# Antibody Fv design against proline dipeptidase PepQ

The target is proline dipeptidase PepQ from Mycoplasmoidales, possibly a single domain of it.

Target sequence: MQLYEIKKSKFYSKVFEINSKAQVSKIIEDLKKQHKKASHICSAFVFRDDQGFLNSGYSDDKEPKGSAGLPLWNLISKHNLSNVLIVSIRYFGGVKLGKGPLMRAYLNSGKIALEAYLNN

Starting Fv, numbered sequentially along each chain: VH: QVQLVESGGGLVKPGGSLRLSCVSSGFNFSSYSMSWVRQAPGGGLEWVANIFYNTDLVYYVDSVKGRFTSSRDNTKNSLFLQLNSLRAEDTGIYYCTRKNNGSANWGQGTLVTVSS VL: DVVLTQSPLSLPVILGQPASISCRSSQSLVSFDGTKYLNWFQQRPGQSPRRLIYKVSNRDSGVPERFSGSGSGTDFTLEISRVEAEDVGIYYCMQIYKLQPTFGQGTKVEIK

In silico complex, binder last:
């Protein structure tokens, strides 16, 4: 996973290749087991399933509405991606971020993971 | 039988606006992602927007971002495309399509002409 | 982003003879799981496009067996084994590999 740090919060991020909601759920479940002390496990995805249906979604996982998942989804759309899940896992460091700085933090975390994915 | 019926096309001057509608029947509309596709006078096809069935997200081709807005109303089996700040290059036939491995079903189209 | 180039752009055909249309992609249309995201459409004069084939080789319901698709990677082909008069029209390939779908420029099929 890639690490982004700001104001003592740590954001761990990764891009996964997926083609089903079951894979999204499995990956998120596994990450919850691995990161039991994480404050938030946020994500965005888009994929075509085995029937060819295009599915998309995002999760803020108790962050303010639209502050985490939507920035991650905007990365997917900007780079014209399909069949991917971007996850960003936050460990709260004791310093609160306002909504604007928080959206930028998730965006920057997602960018680092996406850079690693596209250069692989 | 899947049916998709577009309406709302017409003649408009550059900078004008139109609202397109697509009414569907013969399938469970709320379970399908939909898209808008346009065909230029020369025959070229261009995807315009995807409207996902399971989220409030809409994804647009770059040339229409900020000018076009699409939405759906599952209670009316309807898809909408608001066309603002229209340009000559927006001229064409606009189709709504049901996505199933891509644009599986197409309506008859509605003509949008942008001319001075 | 993903450019599809069809060849030929104009295809005069003889009734009862085979015909072939090529579609070349600027990048691979094969996903990590092996799925190949290339579709074919037919547009008869005065009609809306109709999907013929999805995922390279799967014919839609009601599409005659004389239509077949093949290919992988960046190179794809639509074949008509025996052209009939009703096959006149414009044929398009389309990729749905990326979030933004794109179309080939079309191949006009005419009886000659």
């Amino acid at each position: 996973m890639q690490l982004y740090e700001i104001k003592k919060s740590k954001f761990y991020s990764k891009v996964f290749e997926i083609n089903s909601k079951a894979q999204v759920s499995k990956i998120i479940e596994d990450l919850k087991k691995q990161h039991k002390k994480a404050s938030h496990i946020c994500s965005a995805f888009v994929f075509r399933d085995d029937q060819g249906f295009l599915n998309s979604g995002y999760s803020d996982d108790k962050e303010p509405k639209g502050s985490a998942g939507l920035p991650l989804w905007n990365l997917i759309s900007k780079h014209n991606l399909s069949n991917v899940l971007i996850v960003s896992i936050r460990y709260f460091g004791g310093v609160k971020l306002g909504k604007g700085p928080l959206m930028r933090a998730y965006l920057n975390s997602g960018k680092i993971a996406l850079e690693a994915y596209l250069n692989n | 039988q899947v049916q998709l019926v577009e309406s709302g096309g017409g003649l408009v001057k550059p900078g004008g606006s139109l609202r397109l509608s697509c009414v569907s029947s013969g399938f469970n509309f709320s379970s399908y992602s939909m898209s808008w596709v346009r065909q230029a006078p020369g025959g070229g096809l261009e995807w315009v927007a995807n409207i996902f069935y399971n989220t409030d997200l809409v994804y647009y081709v770059d040339s229409v971002k900020g000018r076009f807005t699409s939405s759906r109303d599952n209670t009316k089996n309807s898809l909408f495309l608001q066309l603002n700040s229209l340009r000559a290059e927006d001229t064409g036939i606009y189709y709504c399509t049901r996505k199933n491995n891509g644009s599986a079903n197409w309506g008859q189209g509605t003509l949008v002409t942008v001319s001075s | 982003d993903v450019v599809l180039t069809q060849s030929p752009l104009s295809l005069p055909v003889i009734l009862g003879q085979p015909a072939s249309i090529s579609c070349r992609s600027s990048q691979s249309l094969v996903s990590f799981d092996g799925t190949k995201y290339l579709n074919w459409f037919q547009q008869r004069p005065g009609q809306s496009p109709r999907r013929l084939i999805y995922k390279v080789s799967n014919r839609d319901s009601g599409v005659p067996e004389r239509f077949s698709g093949s290919g992988s990677g960046t190179d794809f082909t639509l074949e008509i084994s025996r052209v009939e008069a009703e096959d006149v029209g414009i044929y398009y390939c389309m990729q749905i590999y990326k979030l933004q779908p794109t179309f080939g420029q079309g191949t006009k099929v005419e009886i000659k």

All structures and outcomes here are predictions, with no binding measurements behind them.

## 1. Heavy-chain F52L and T55Y

With the CDR-H2 swaps F52L and T55Y, the design scores far below the starting Fv, which remains the reference. Heavy-chain Phe52 originally packs on Leu54 and Ser56 in a target strand, while Thr55 grazes Ser56. A bulky tyrosine may crowd that strand, but the variant has no reliable pose to check.

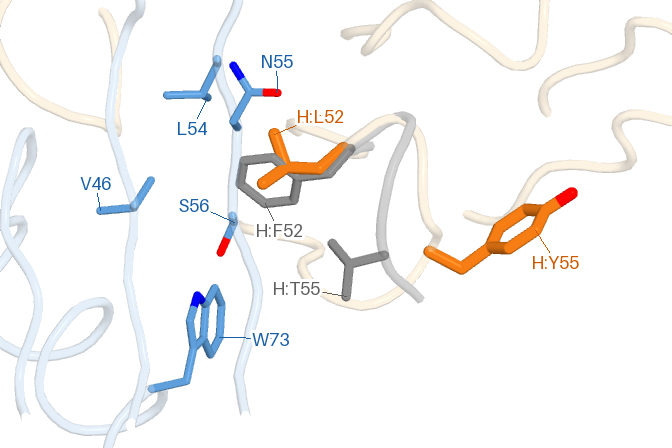
Heavy-chain F52L and T55Y overlaid on the reference pose near target Leu54, Asn55 and Ser56, with old side chains gray, new ones orange and target residues blue. Each close-up shows one of several predicted models, with close polar atoms joined by dashes; the text goes by what most predictions agree on, which may be fewer bonds.

## 2. Light-chain Y97I and L99V

Y97I and L99V, in CDR-L3, rank far worse and are dropped. In the reference, light-chain Tyr97 only brushes target Ser82, whereas Leu99 packs on target Ser77 and Asn80 and hydrogen-bonds to Asn80 through its backbone. Two β-branched residues might distort the loop, though the new pose is too uncertain to tell.

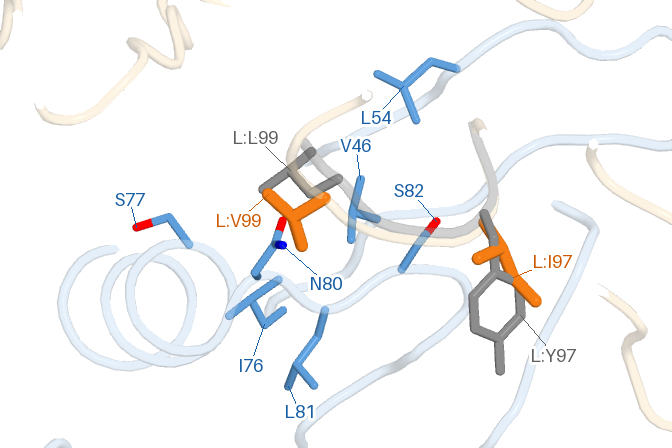
Light-chain Y97I and L99V overlaid on the reference pose near target Ser77, Asn80 and Ser82.

## 3. Light-chain Y97K

Y97K in CDR-L3 is expected to enhance affinity greatly, and the variant becomes the reference. Like the tyrosine, the lysine hardly touches target Ser82. Light-chain Phe32 gains packing on target Asn83, but the contacts do not explain so large an effect.

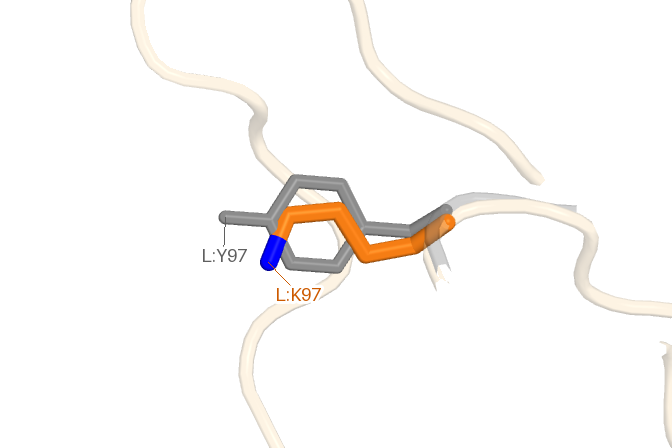
Light-chain Y97K, with no target residue close enough to be drawn.

## 4. Heavy-chain L57G and light-chain Y37R

Pairing L57G in CDR-H2 with Y37R in CDR-L1 is expected to hurt badly, so neither is kept. Heavy-chain Leu57 normally packs on target Tyr58 and Trp73, and light-chain Tyr37 on target Arg48. Glycine removes a hydrophobic side chain, and arginine could repel Arg48. Either might matter, and no dependable pose emerges.

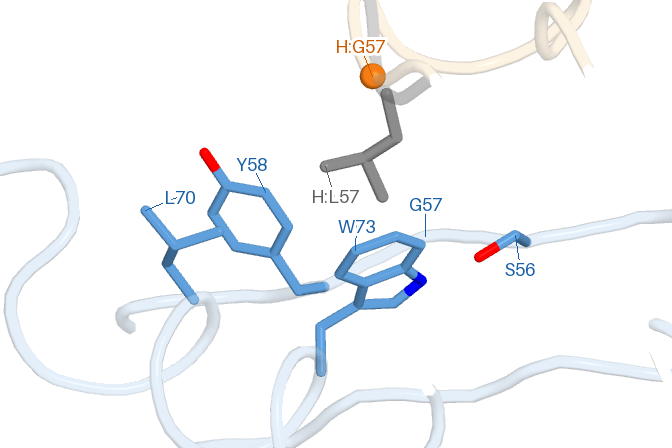
Heavy-chain L57G overlaid on the reference pose near target Tyr58, Leu70 and Trp73.

## 5. Heavy-chain L57F

On its own, L57F scores far below the reference and is discarded. The leucine's packing on target Tyr58 and Trp73 gives way to an uncertain pose. Phenylalanine is also hydrophobic, so the likely problem is fitting a larger, rigid ring against these two aromatics.

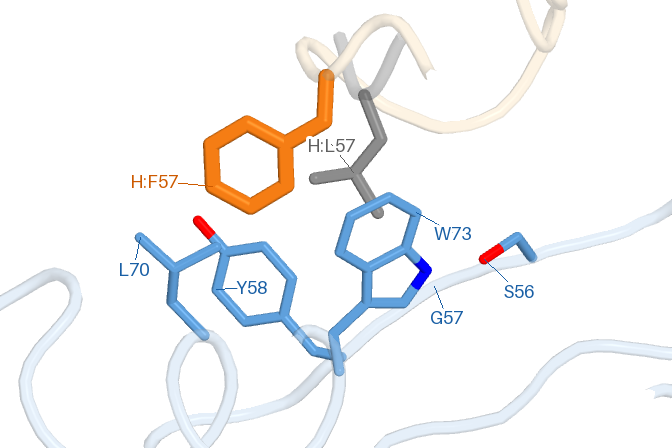
Heavy-chain L57F overlaid on the reference pose near target Tyr58, Leu70 and Trp73.

## 6. Heavy-chain K99D and G102A

The CDR-H3 swaps K99D and G102A score far above the reference, and both are carried forward. Heavy-chain Lys99 holds a positive charge close to target Arg48, whereas Asp99 forms a salt bridge with it. Position 102 stays peripheral, grazing target Gly52 as glycine and Arg48 as alanine.

Turning repulsion into attraction is a plausible explanation, although neither swap is tested alone. The gain comes despite lost contacts, including hydrogen bonds from heavy-chain Asn101 to the target Gln51 backbone and from the light-chain Ile96 backbone to target Arg48.

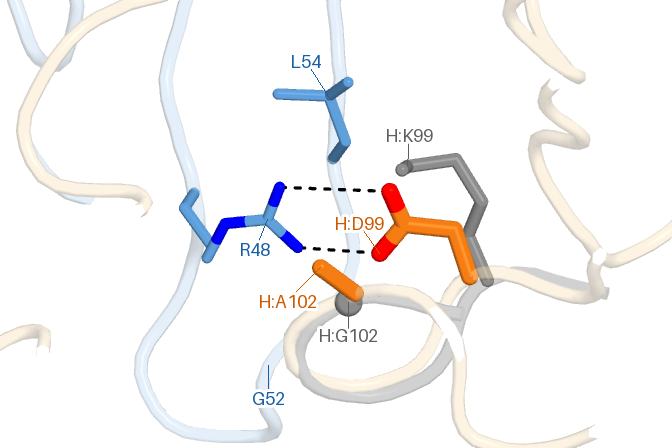
Heavy-chain K99D and G102A with target Arg48, Gly52 and Leu54.

## 7. Heavy-chain N100S and light-chain F32N

N100S in CDR-H3 and F32N in CDR-L1 together rank worse, and the reference stands. Heavy-chain Asn100 packs on target Phe53, but serine only skims Phe53 and Gln51. Light-chain Phe32 covers target Glu17, Ile18, Asn19 and Asn83, while asparagine offers just a hydrogen bond to Glu17. That bond apparently cannot repay the packing lost at the two sites.

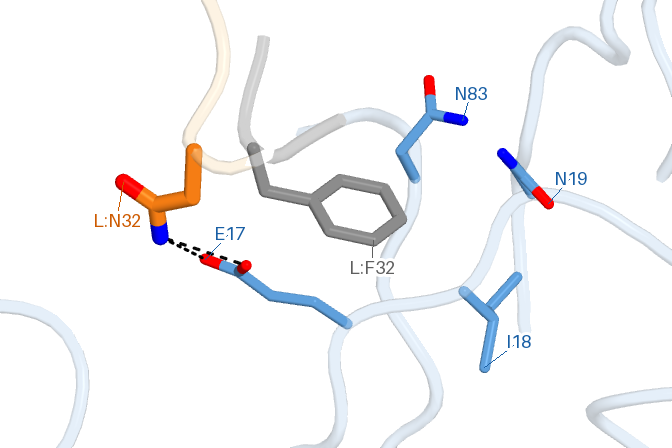
Light-chain F32N with target Glu17, Ile18, Asn19 and Asn83.

## 8. Heavy-chain N54S

N54S in CDR-H2 ranks level with the reference and is not adopted. Serine reproduces the asparagine's hydrogen bonds to target Asn55 and the Ser56 backbone, which may be why little changes. Extra packing nearby, such as heavy-chain Phe52 on target Trp73, brings no net gain.

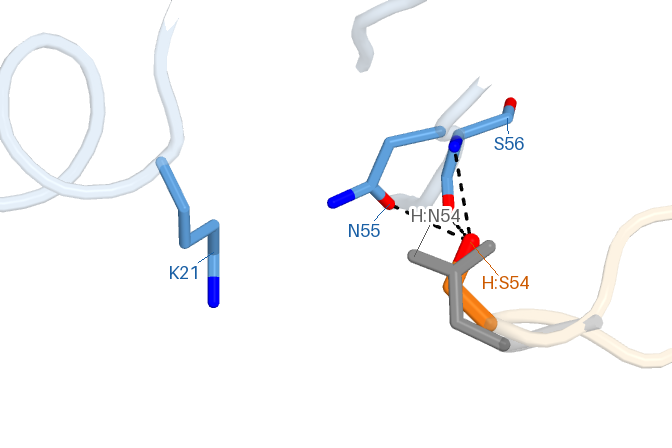
Heavy-chain N54S with target Lys21, Asn55 and Ser56.

## 9. Light-chain F32L and Y37D

Two CDR-L1 swaps, F32L and Y37D, are expected to reduce affinity and are set aside. Leucine keeps only target Glu17 from the patch that phenylalanine covers, and light-chain Asp33 loses its hydrogen bond to target Asn19. Aspartate gives up the tyrosine's packing on target Arg48 without forming any stable contact. A complementary charge seems of little use unless it reaches its partner.

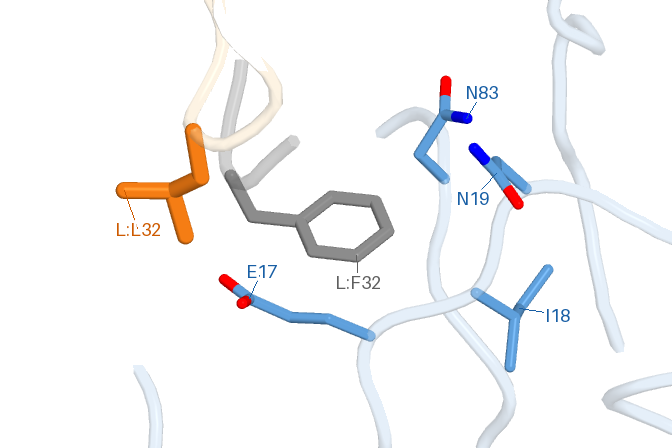
Light-chain F32L with target Glu17, Ile18, Asn19 and Asn83.

## 10. Light-chain I96E and L99Y

With I96E and L99Y in CDR-L3, the design ranks far worse, leaving the reference unchanged. Glutamate keeps the isoleucine's packing on target Arg48 and adds a salt bridge and a backbone hydrogen bond. Tyrosine holds on to target Asn80 but trades Ser77 for Val46 and Leu54.

Meanwhile, heavy-chain Asp99 loses its own salt bridge to target Arg48, heavy-chain Tyr32 leaves target Phe53, and heavy-chain Ser33 loses its hydrogen bond to the target Leu54 backbone. The new contacts appear to displace more useful ones.

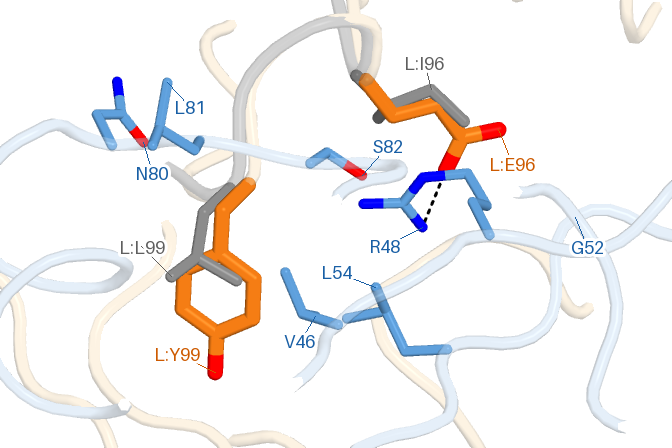
Light-chain I96E and L99Y with target Val46, Arg48, Leu54 and Asn80.

## 11. Heavy-chain Y53T

Y53T in CDR-H2 scores about the same as the reference and is not kept. The tyrosine's hydrogen bond to target Asn55 disappears, and threonine makes no lasting contact. Either that bond is worth little or new contacts offset it, such as a hydrogen bond from heavy-chain Asp56 to target Tyr58.

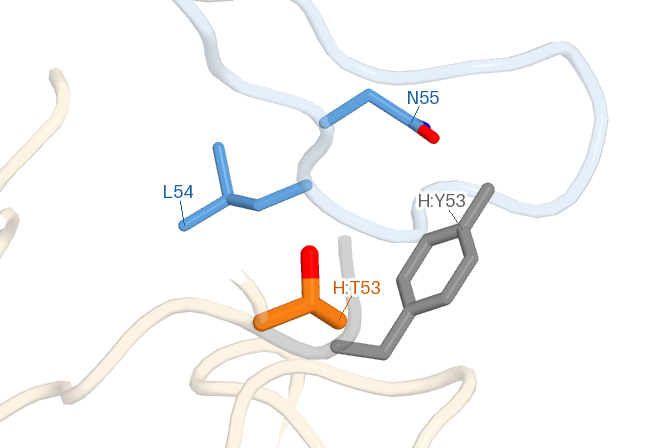
Heavy-chain Y53T with target Leu54 and Asn55.

## 12. Heavy-chain Y59F and light-chain F32I

Y59F in CDR-H2 plus F32I in CDR-L1 is expected to hurt, so the reference holds. Heavy-chain Phe59 retains the tyrosine's packing on target Ser77 and adds Trp73. Light-chain Ile32, however, abandons most of the phenylalanine's patch and scarcely reaches target Glu17. That loss is the likelier cause, though the pairing leaves it unproven.

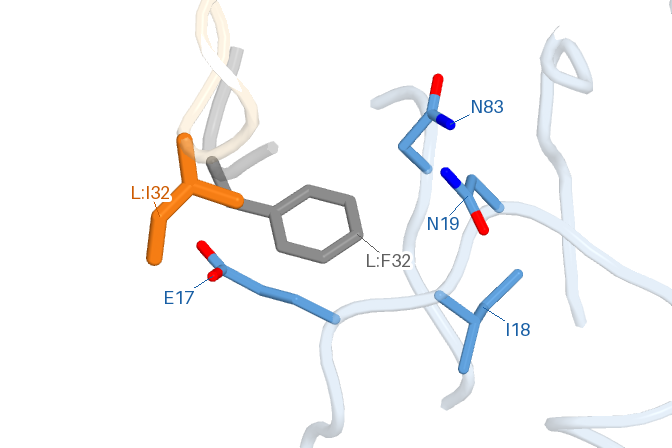
Light-chain F32I with target Glu17, Ile18, Asn19 and Asn83.

## 13. Heavy-chain Y59T

Y59T alone leaves the ranking essentially unchanged and is not carried forward. Threonine packs on target Trp73 in place of the tyrosine's contact with Ser77, and heavy-chain Asn100 exchanges packing on target Phe53 for a hydrogen bond to the Gln51 backbone. Position 59 evidently needs no aromatic ring, which adds to the suspicion on F32I in trial 12.

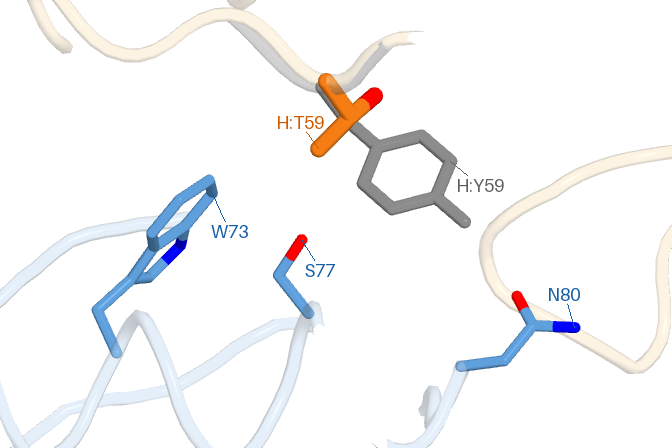
Heavy-chain Y59T with target Trp73, Ser77 and Asn80.

## 14. Heavy-chain F52L and N54L

Combining F52L and N54L in CDR-H2 scores on a par with the reference, which stays in place. Heavy-chain Leu52 still packs on target Leu54 and exchanges Asn55 and Ser56 for Trp73. Heavy-chain Leu54 loses the asparagine's hydrogen bonds and has no steady partner, so those bonds look dispensable here. Tolerance of F52L points toward T55Y as the problem in trial 1, although the background differs.

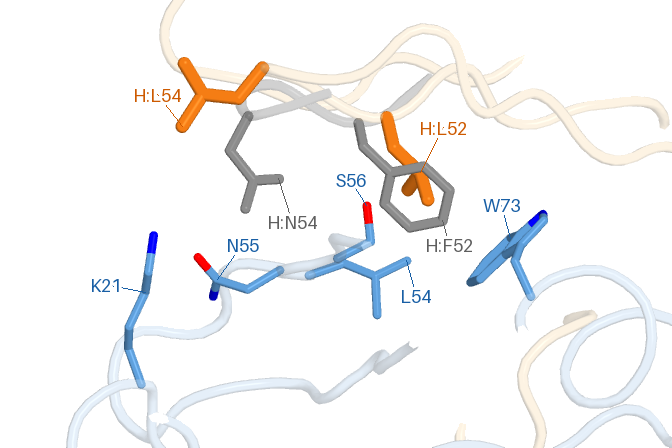
Heavy-chain F52L and N54L with target Leu54, Asn55, Ser56 and Trp73.

## 15. Light-chain F32K and L99Y

F32K in CDR-L1 with L99Y in CDR-L3 is expected to reduce affinity sharply, and both are dropped. Lysine replaces the phenylalanine's broad packing with a salt bridge to target Glu17. Tyrosine keeps target Asn80 but loses Ser77, and light-chain Tyr37 comes off target Arg48. Both L99Y variants fare very poorly, suggesting that the ring is a bad fit, though it is never tested alone.

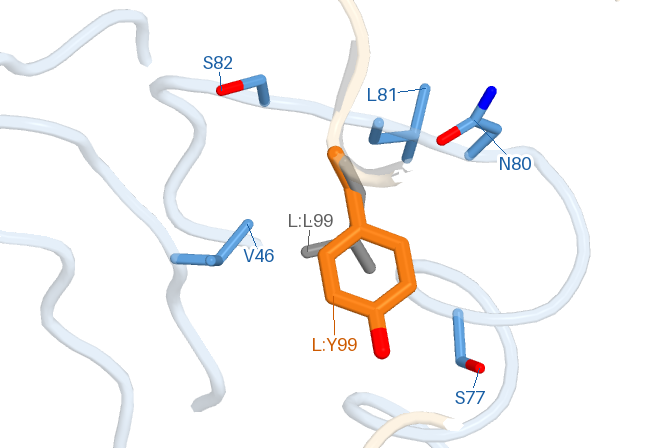
Light-chain L99Y with target Ser77, Asn80 and Ser82.

## 16. Heavy-chain L57V and light-chain F32G

L57V in CDR-H2 and F32G in CDR-L1 score below the reference and are not retained. Valine preserves the leucine's packing on target Tyr58 and Trp73, whereas glycine keeps none of the phenylalanine's contacts. Light-chain Asp33 and Tyr37 also lose target Asn19 and Arg48, respectively, so the missing ring may loosen CDR-L1 as a whole.

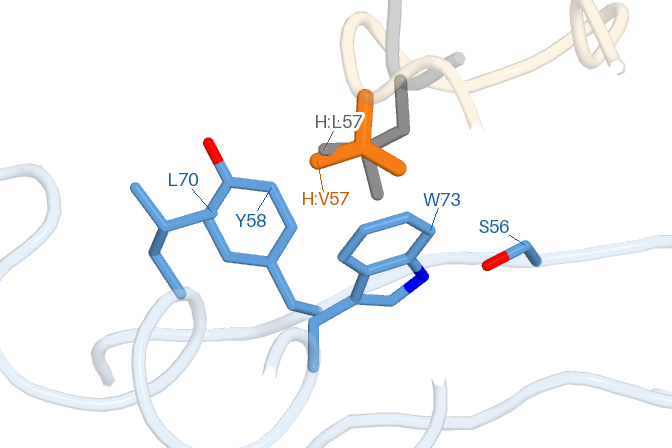
Heavy-chain L57V with target Tyr58, Leu70 and Trp73.

## What the target wants from a binder

The best design comes from trial 6 and carries light-chain Y97K with heavy-chain K99D and G102A. It ranks far better than the start, with a confidently predicted interface.

Final sequence: VH: QVQLVESGGGLVKPGGSLRLSCVSSGFNFSSYSMSWVRQAPGGGLEWVANIFYNTDLVYYVDSVKGRFTSSRDNTKNSLFLQLNSLRAEDTGIYYCTRDNNASANWGQGTLVTVSS VL: DVVLTQSPLSLPVILGQPASISCRSSQSLVSFDGTKYLNWFQQRPGQSPRRLIYKVSNRDSGVPERFSGSGSGTDFTLEISRVEAEDVGIYYCMQIKKLQPTFGQGTKVEIK

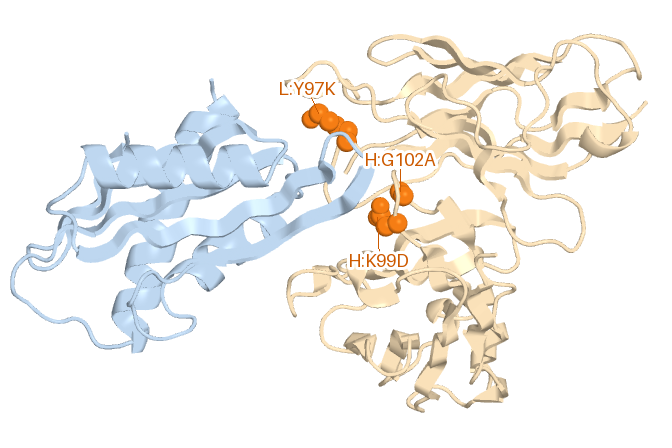
The whole final complex, with the target pale blue, the binder pale orange and side chains that differ from the start as orange spheres.

Around target Arg48, the predictions favor an acidic residue at heavy-chain 99, paired here with Ala102, and packing from light-chain Tyr37 and Ile96. They also favor lysine over tyrosine at light-chain 97, for reasons the contacts leave unclear.

Elsewhere, shape seems to matter most. The models prefer phenylalanine at light-chain 32, spanning target Glu17, Ile18, Asn19 and Asn83, and leucine at light-chain 99 against target Ser77 and Asn80. Every replacement at these two positions fares worse, though always alongside a second swap. Heavy-chain 57 suits a medium-sized aliphatic side chain against target Tyr58 and Trp73.

Heavy-chain Tyr32, Ser33 and Phe52 hold the target strand around Phe53 and Leu54. Heavy-chain positions 52, 53, 54 and 59 accept some substitutions without gain.

The predictions argue against phenylalanine at heavy-chain 57 and, less directly, against tyrosine at heavy-chain 55 or light-chain 99. They also discourage placing positive charge beside target Arg48, adding a second acid that competes for it, or trading broad packing for a single polar contact.